Researcher: The target is an MmyB-like transcription regulator ligand binding domain-containing protein from Cellulomonas oligotrophica, possibly just one domain of it. The binder is a nanobody, numbered sequentially along its chain.

Target sequence: MSRRPVYAVDRYWDVLATNALAAYVFGIEPGHNCLVTFFTDEGTARRYPFRDVAGPMMVAQFRAHAARYADDARFREIVEDLLDRSAEFRTLWDRHVVGVTPHVDLVYDHPSLGRLSFAPTVLTPADGADLRLFVYIPKAGTPTEQALRRIV

Starting nanobody: QVQLQESGGGLVQPGGSLRLSCSASGSISRFELMGWYRQALGKQRELVANIISDGDAIYIDSVKGRFTISRDNAKNMVYLQMNSLKPEDTAVYFCNAYRYRYGNSASSETYWGQGTQVTVSS

A model of the two together, with the target as the first chain:
């Protein structure tokens, strides 16, 4: 049986759906916003050892969507909230990070499972700017798959 | 090139059930993702359910527990069993198939069916 965390987000990084494994591993559920959680949840600092890659990628993707939908108030609301709550977000936002970030492995330090390494696959159906589905494939040559199997 | 054709839509009373089918003109085993989306009148198309090649599935909250997606790679079919239907489920339902090309999203393959109407009214 495949042990792959899977979840979907909209253009705002709002979680639309998740499988049980993604909910358990990443602590996410529908109604959460991945961008807000990344920058404001105290626990995420310990969970993303390579935040210096992940953070800029998320901000760049969010900025591209915000520019495409300039009249959409929710993008502005999220930016204002994050500027108020996260110095890290403020620094990245003010830097005006640009460019398409390539497919990058995820390393995630789980409090009970230890270090997990994934080769993420990002699926973008035909109207893909508005939906991204993340499928996290355990990285070959790491203990990640075995660690996930221990979750009953 | 794959063509998707939905069937099984129709008029049903609240609390009723429908089973949507999506027939593909070719092998679906190569698609990492297949799914169902819906578009209600005056609304944007929204995800309903996705199923990946290993059979694992995700659902939006409003249908979780009521809808079940499944795929049969041998028959090149994807199904959506819809139970406990509500007027809010009224929409055109679209089948979708997506093939990811690693490292190059511009070459990804995406296919949509033409849609099947589901109407839930008393």
């Amino acid at each position: 049986m495949s042990r792959r965390p899977v979840y979907a987000v909209d253009r705002y990084w709002d979680v639309l759906a998740t499988n049980a494994l993604a909910a358990y591993v990443f602590g996410i559920e529908p109604g959460h916003n991945c961008l807000v959680t990344f920058f404001t949840d105290e626990g995420t600092a310990r969970r993303y050892p390579f935040r210096d890659v992940a953070g800029p990628m998320m901000v760049a993707q969010f900025r591209a969507h915000a520019a495409r939908y300039a009249d959409d108030a929710r993008f502005r609301e999220i930016v204002e909230d994050l500027l108020d709550r996260s110095a890290e977000f403020r620094t990245l936002w003010d830097r005006h990070v640009v460019g398409v970030t390539p497919h990058v492995d995820l390393v995630y330090d789980h409090p009970s499972l230890g270090r997990l390494s994934f080769a993420p696959t990002v699926l973008t159906p035909a109207d893909g700017a508005d939906l991204r589905l993340f499928v996290y494939i355990p990285k070959a040559g790491t203990p990640t798959e075995q660690a996930l199997r221990r979750i009953v | 090139q794959v063509q998707l054709q939905e069937s099984g839509g129709g008029l049903v009373q609240p609390g009723g059930s429908l089973r949507l089918s999506c027939s593909a003109s070719g092998s679906i085993s190569r698609f990492e993702l297949m799914g169902w989306y819906r578009q209600a009148l005056g609304k944007q198309r929204e995800l309903v359910a996705n199923i990946i090649s290993d059979g694992d599935a995700i659902y939006i909250d409003s249908v979780k527990g009521r809808f079940t997606i499944s795929r049969d790679n041998a028959k090149n079919m994807v199904y959506l069993q819809m139970n406990s239907l509500k007027p809010e489920d009224t929409a055109v339902y679209f089948c979708n198939a997506y093939r990811y090309r690693y490292g190059n999203s511009a070459s990804s393959e995406t296919y949509w069916g033409q849609g099947t109407q589901v109407t839930v009214s008393s």

What is the site like?

Modeller: It is a largely hydrophobic patch of strands, including the target's V6, A17, L123 and L133, bordered by loops. Every structure and outcome here is computed, so statements about binding are predictions, not measurements.

Researcher: Take I to F at position 58 in CDR2, with Y to W at position 98 in CDR3.

Modeller: Predicted affinity is far lower than the starting design's. The binder's I58 lies against the target's V6, A17, T18, N19 and L133, while Y98 covers target L123 to P125 and hydrogen-bonds to the T124 backbone. The candidate has no reliable placement. Either larger ring might crowd the interface.

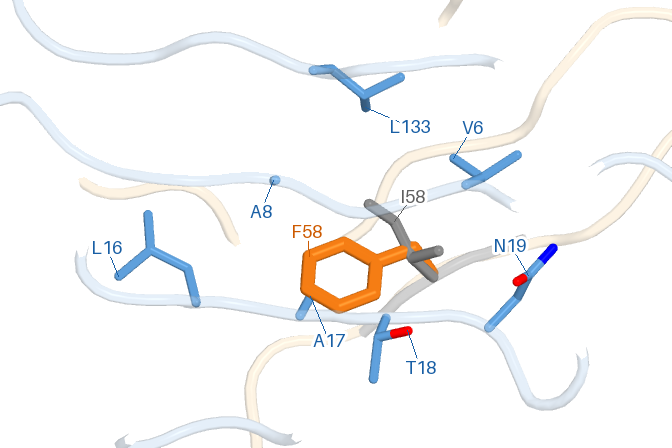
I58F overlaid on the earlier pose near V6, A17, N19 and L133, with the old side chain gray, the new one orange and target residues blue. Here and below, any dashes link polar atoms that lie close in one sampled model; the text goes by what most predictions agree on, which may be fewer bonds.

Researcher: What about Y to N at position 59, in CDR2?

Modeller: This candidate is predicted to bind much more weakly. Y59 only grazes the target's L16 and A17, yet with asparagine the model finds no dependable pose. Such light contacts don't explain the loss.

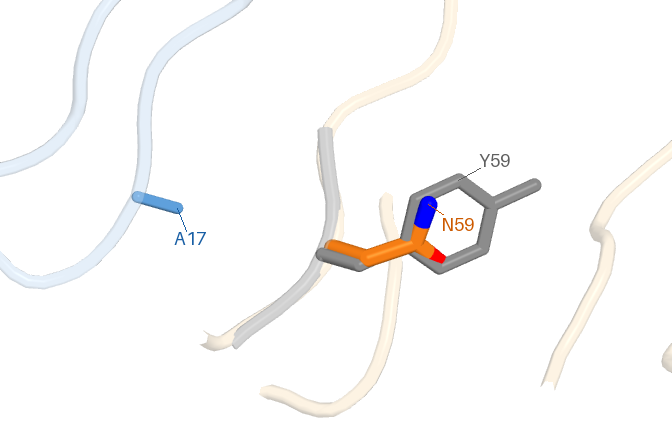
Y59N beside the target's A17.

Researcher: And D to S at position 56 with I to R at position 58?

Modeller: The pair scores far below the starting design. D56 hydrogen-bonds to the target's N19, and I58 covers the mostly nonpolar patch beside it. With no credible pose for the candidate, I can only infer that serine weakens that bond or that charged arginine suits the patch poorly.

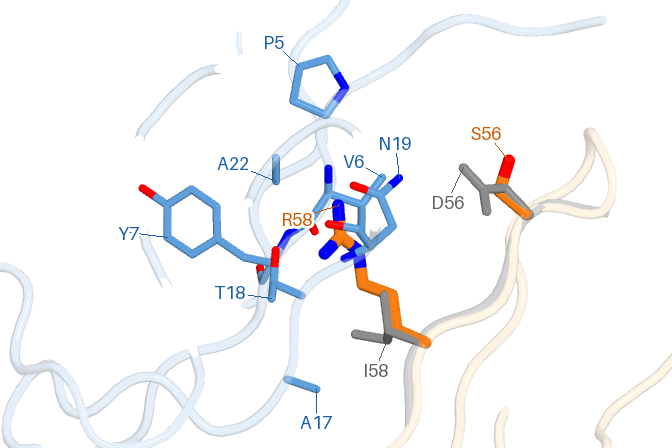
I58R and D56S overlaid on the earlier pose near target V6, A17, T18 and N19.

Researcher: How about Y to L at position 100 and S to N at position 108, both in CDR3?

Modeller: Predicted affinity is higher, and this becomes the running best. Leucine keeps the tyrosine's contacts with target T121 and L123 and also reaches V135, a natural hydrophobic partner. S108 has no persistent contact, whereas N108 brushes T121 and L123. The credit can't be divided between the mutations.

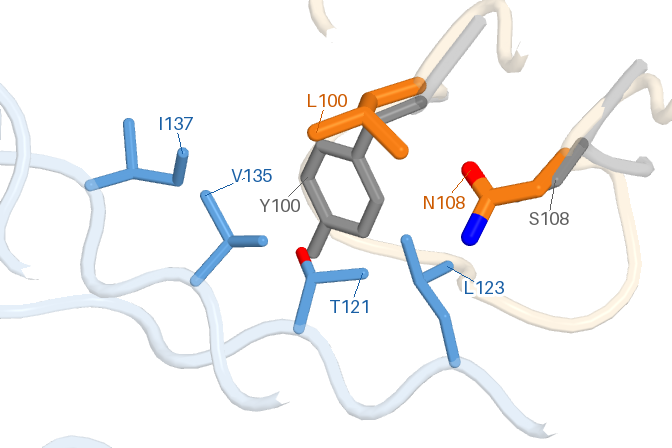
Y100L and S108N near target T121, L123 and V135, with the old binder overlaid on the new pose.

Researcher: Consider I to P at position 58 with Y to H at position 102, in CDR3.

Modeller: By the model, that is much less likely to bind than the running best. Proline touches the same target residues as isoleucine, but H102 loses the tyrosine's contact with target I137. The binder's I52 also moves from target V6 to R4, and D56 gains a hydrogen bond to the target's A20 backbone. Proline may distort CDR2, though either mutation could be responsible.

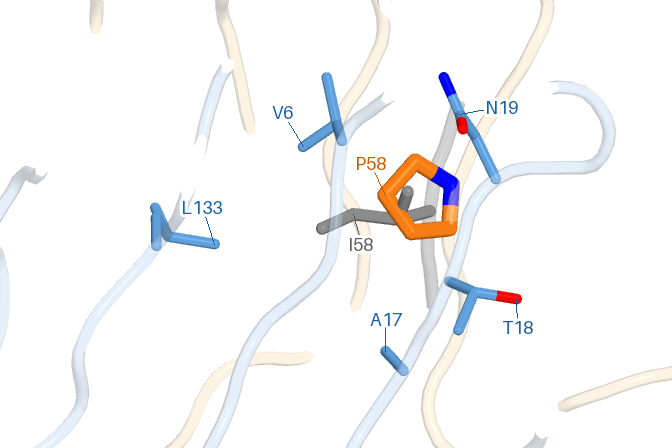
I58P among target V6, A17, T18, N19 and L133.

Researcher: What does I to H at position 58 do alone?

Modeller: It scores far below the running best. Isoleucine's fit against target V6 and A17 to N19 gives way to an uncertain placement. This mutation isolates the position, suggesting that a flat, polar ring is a poor substitute for a branched aliphatic chain here.

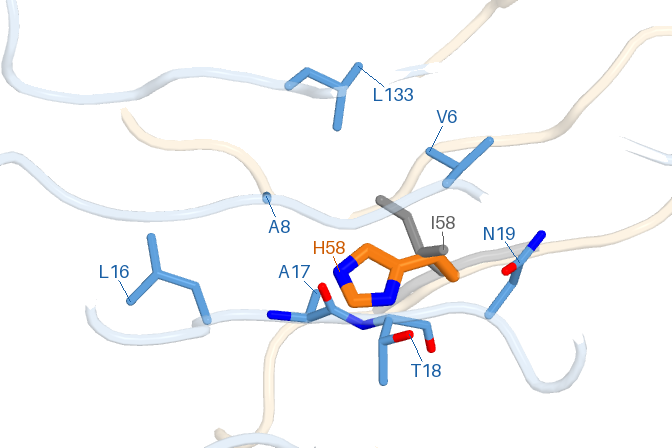
I58H overlaid on the earlier pose near target V6, A17, T18 and N19.

Researcher: And I to L at position 52, in CDR2?

Modeller: The candidate is predicted to bind more tightly, so L52 joins L100 and N108 in the running best. Both side chains rest on the target's V6, so the contacts alone don't explain the gain. Leucine branches farther from the backbone and may fit that valine more comfortably.

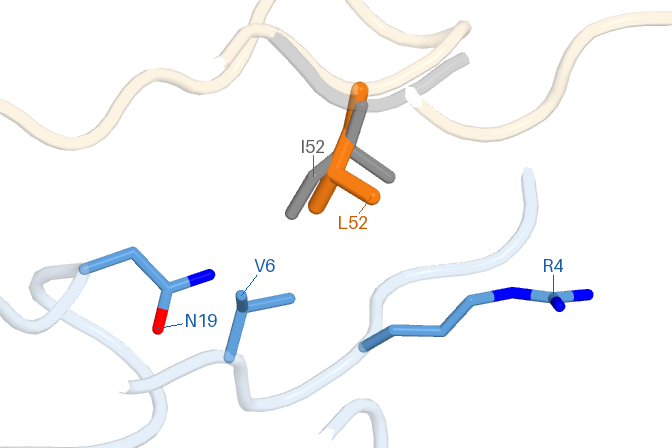
I52L near target R4, V6 and N19.

Researcher: What happens with D to Q at position 54, in CDR2, and I to V at position 58?

Modeller: Predicted affinity is much lower. D54 leans on the target's M1, while Q54 merely skims R4. Valine keeps target A17 to N19 and adds V6, but the pose shifts. The binder's Y37 and W112 lose target P125, and L100 loses V135. Even conservative-looking mutations can disturb distant contacts, though which one does so here is unclear.

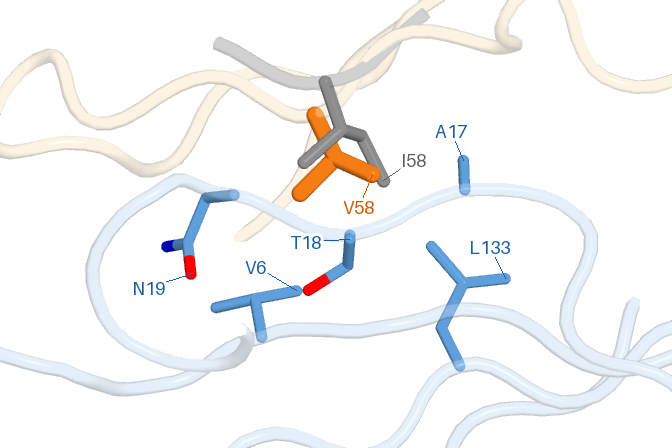
I58V against target V6, A17, T18 and N19.

Researcher: How does G to N at position 103, in CDR3, fare?

Modeller: Predicted affinity is essentially unchanged, and the running best keeps glycine. The glycine's backbone hydrogen-bonds to the target's H103, while asparagine makes no lasting contact. That bond seems to contribute little.

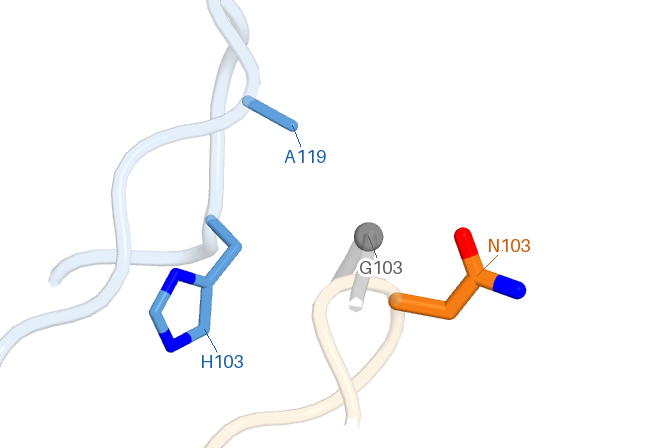
G103N near the target's H103 and A119.

Researcher: Take L to I at position 33 in CDR1, with N to I at position 104 in CDR3.

Modeller: This scores below the running best. L33 lightly touches target L123, L133 and V135, and isoleucine sits more firmly on the latter two but leaves L123. I104 gives up the asparagine's contact with target H103. The binder's Q44 gains a hydrogen bond to target R11, which apparently doesn't compensate.

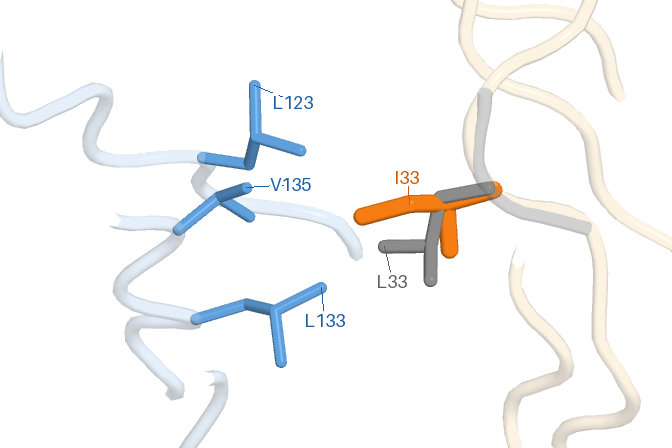
L33I beside target L123, L133 and V135.

Researcher: What about E to D at position 32, in CDR1, with Y to L at position 59?

Modeller: The candidate scores about level with the running best, and neither mutation is kept. The shorter acid preserves the salt bridge to target R4. L59 still grazes target A17, though no longer L16, and the binder's Y102 picks up target A119. Since leucine is tolerated in this pair and asparagine alone is not, position 59 may need hydrophobic bulk more than a ring.

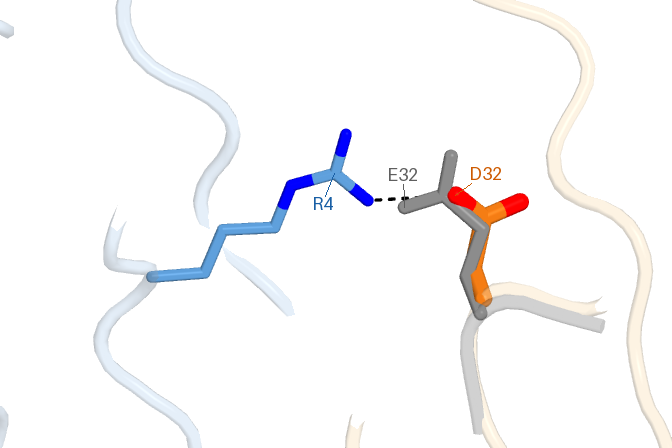
E32D facing the target's R4.

Researcher: And D to K at position 54?

Modeller: That is predicted to bind far more weakly. Aspartate touches the target's M1, whereas lysine settles against nothing. The target's R3 and R4 make this end positively charged, so repulsion is plausible. The candidate with neutral glutamine also fares badly, although it carries another mutation.

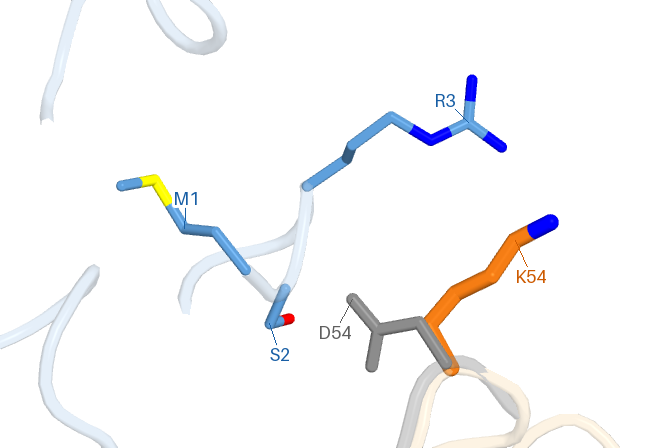
D54K near target M1, S2 and R3.

Researcher: Consider Y to M at position 98 with L to Q at position 100.

Modeller: The model rates this more likely to bind, and both mutations enter the running best. Y98 by now contacts only target L123, while flexible methionine lies along L123, T124 and P125. Q100 trades leucine's contacts with target L123 and V135 for a hydrogen bond to T121. The binder's L33 closes onto L123 and V135, and framework R45 forms a salt bridge with target D127. L33 may be covering what leucine vacates, but neither mutation can be credited alone.

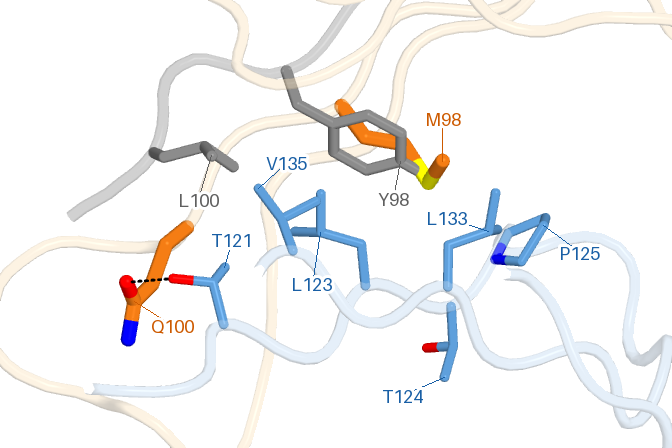
Y98M and L100Q near target T121, L123, T124 and P125.

Researcher: How about N to L at position 108?

Modeller: Predicted affinity is far lower. In the running best, N108 touches target L123 and hydrogen-bonds to both the backbone and side chain of T124. Leucine keeps L123, but its side chain cannot hydrogen-bond. The binder's R45 loses its salt bridge, N50 loses target L133, and Y37 slides from target L131 to A129. The amide probably helps hold the whole arrangement in register.

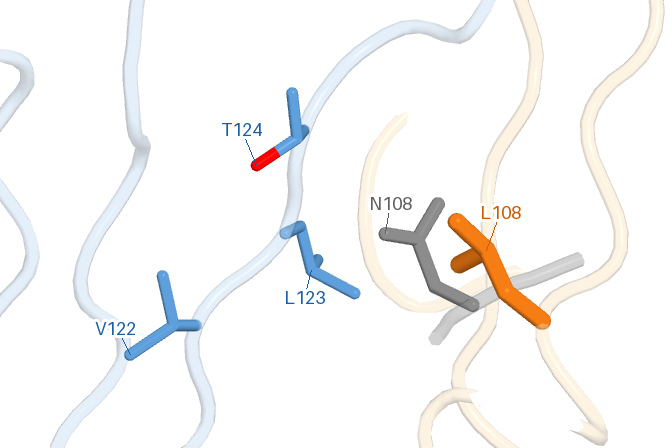
N108L beside target V122, L123 and T124.

Researcher: And M to S at position 98 with T to M at position 110, at the base of CDR3?

Modeller: The pair scores far below the running best. Small S98 retains only target L123. T110 hydrogen-bonds to the target's T124 backbone and touches P125 and A126, while methionine keeps just P125. N108 swaps its T124 bonds for the target's V122 backbone, and R45's salt bridge breaks. New contacts from binder S53 to target R4 and I58 to V6 apparently cannot offset this.

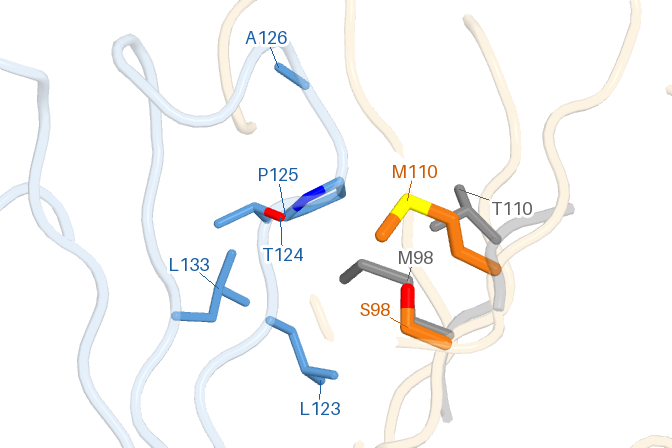
M98S and T110M near target L123, T124, P125 and A126.

Researcher: Which design is best overall?

Modeller: The one carrying L52, M98, Q100 and N108. Its predicted affinity is far higher than the starting design's, and its modelled interface is confident.

Final nanobody: QVQLQESGGGLVQPGGSLRLSCSASGSISRFELMGWYRQALGKQRELVANILSDGDAIYIDSVKGRFTISRDNAKNMVYLQMNSLKPEDTAVYFCNAMRQRYGNSASNETYWGQGTQVTVSS

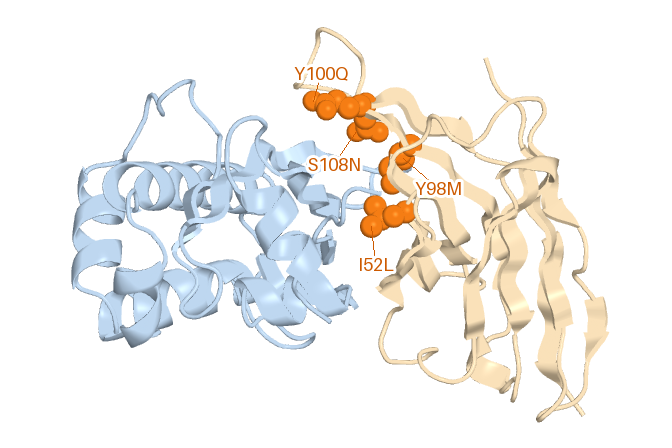
The final complex, with the target pale blue, the binder pale orange and side chains that differ from the start as orange spheres.

Researcher: So what does this target want from a binder?

Modeller: The predictions favor aliphatic side chains over the strands: binder L33 against target L123, L133 and V135, L52 against V6, and I58 against A17 to N19. They favor M98 along target L123 to P125, flanked by hydrogen-bonding side chains, with Q100 meeting T121 and N108 and T110 meeting T124. Around this core, binder D54 sits by the target's positive N-terminus, D56 bonds to N19, R45 pairs with D127, and Y37 and W112 rest on P125.

They disfavor lysine at binder position 54, asparagine at 59 and leucine at 108. Replacing I58 also looks risky, since every candidate that does so scores far lower, although only histidine appears alone. Above all, the predictions favor a close hydrophobic fit that keeps the hydrogen bonds around the target's T124.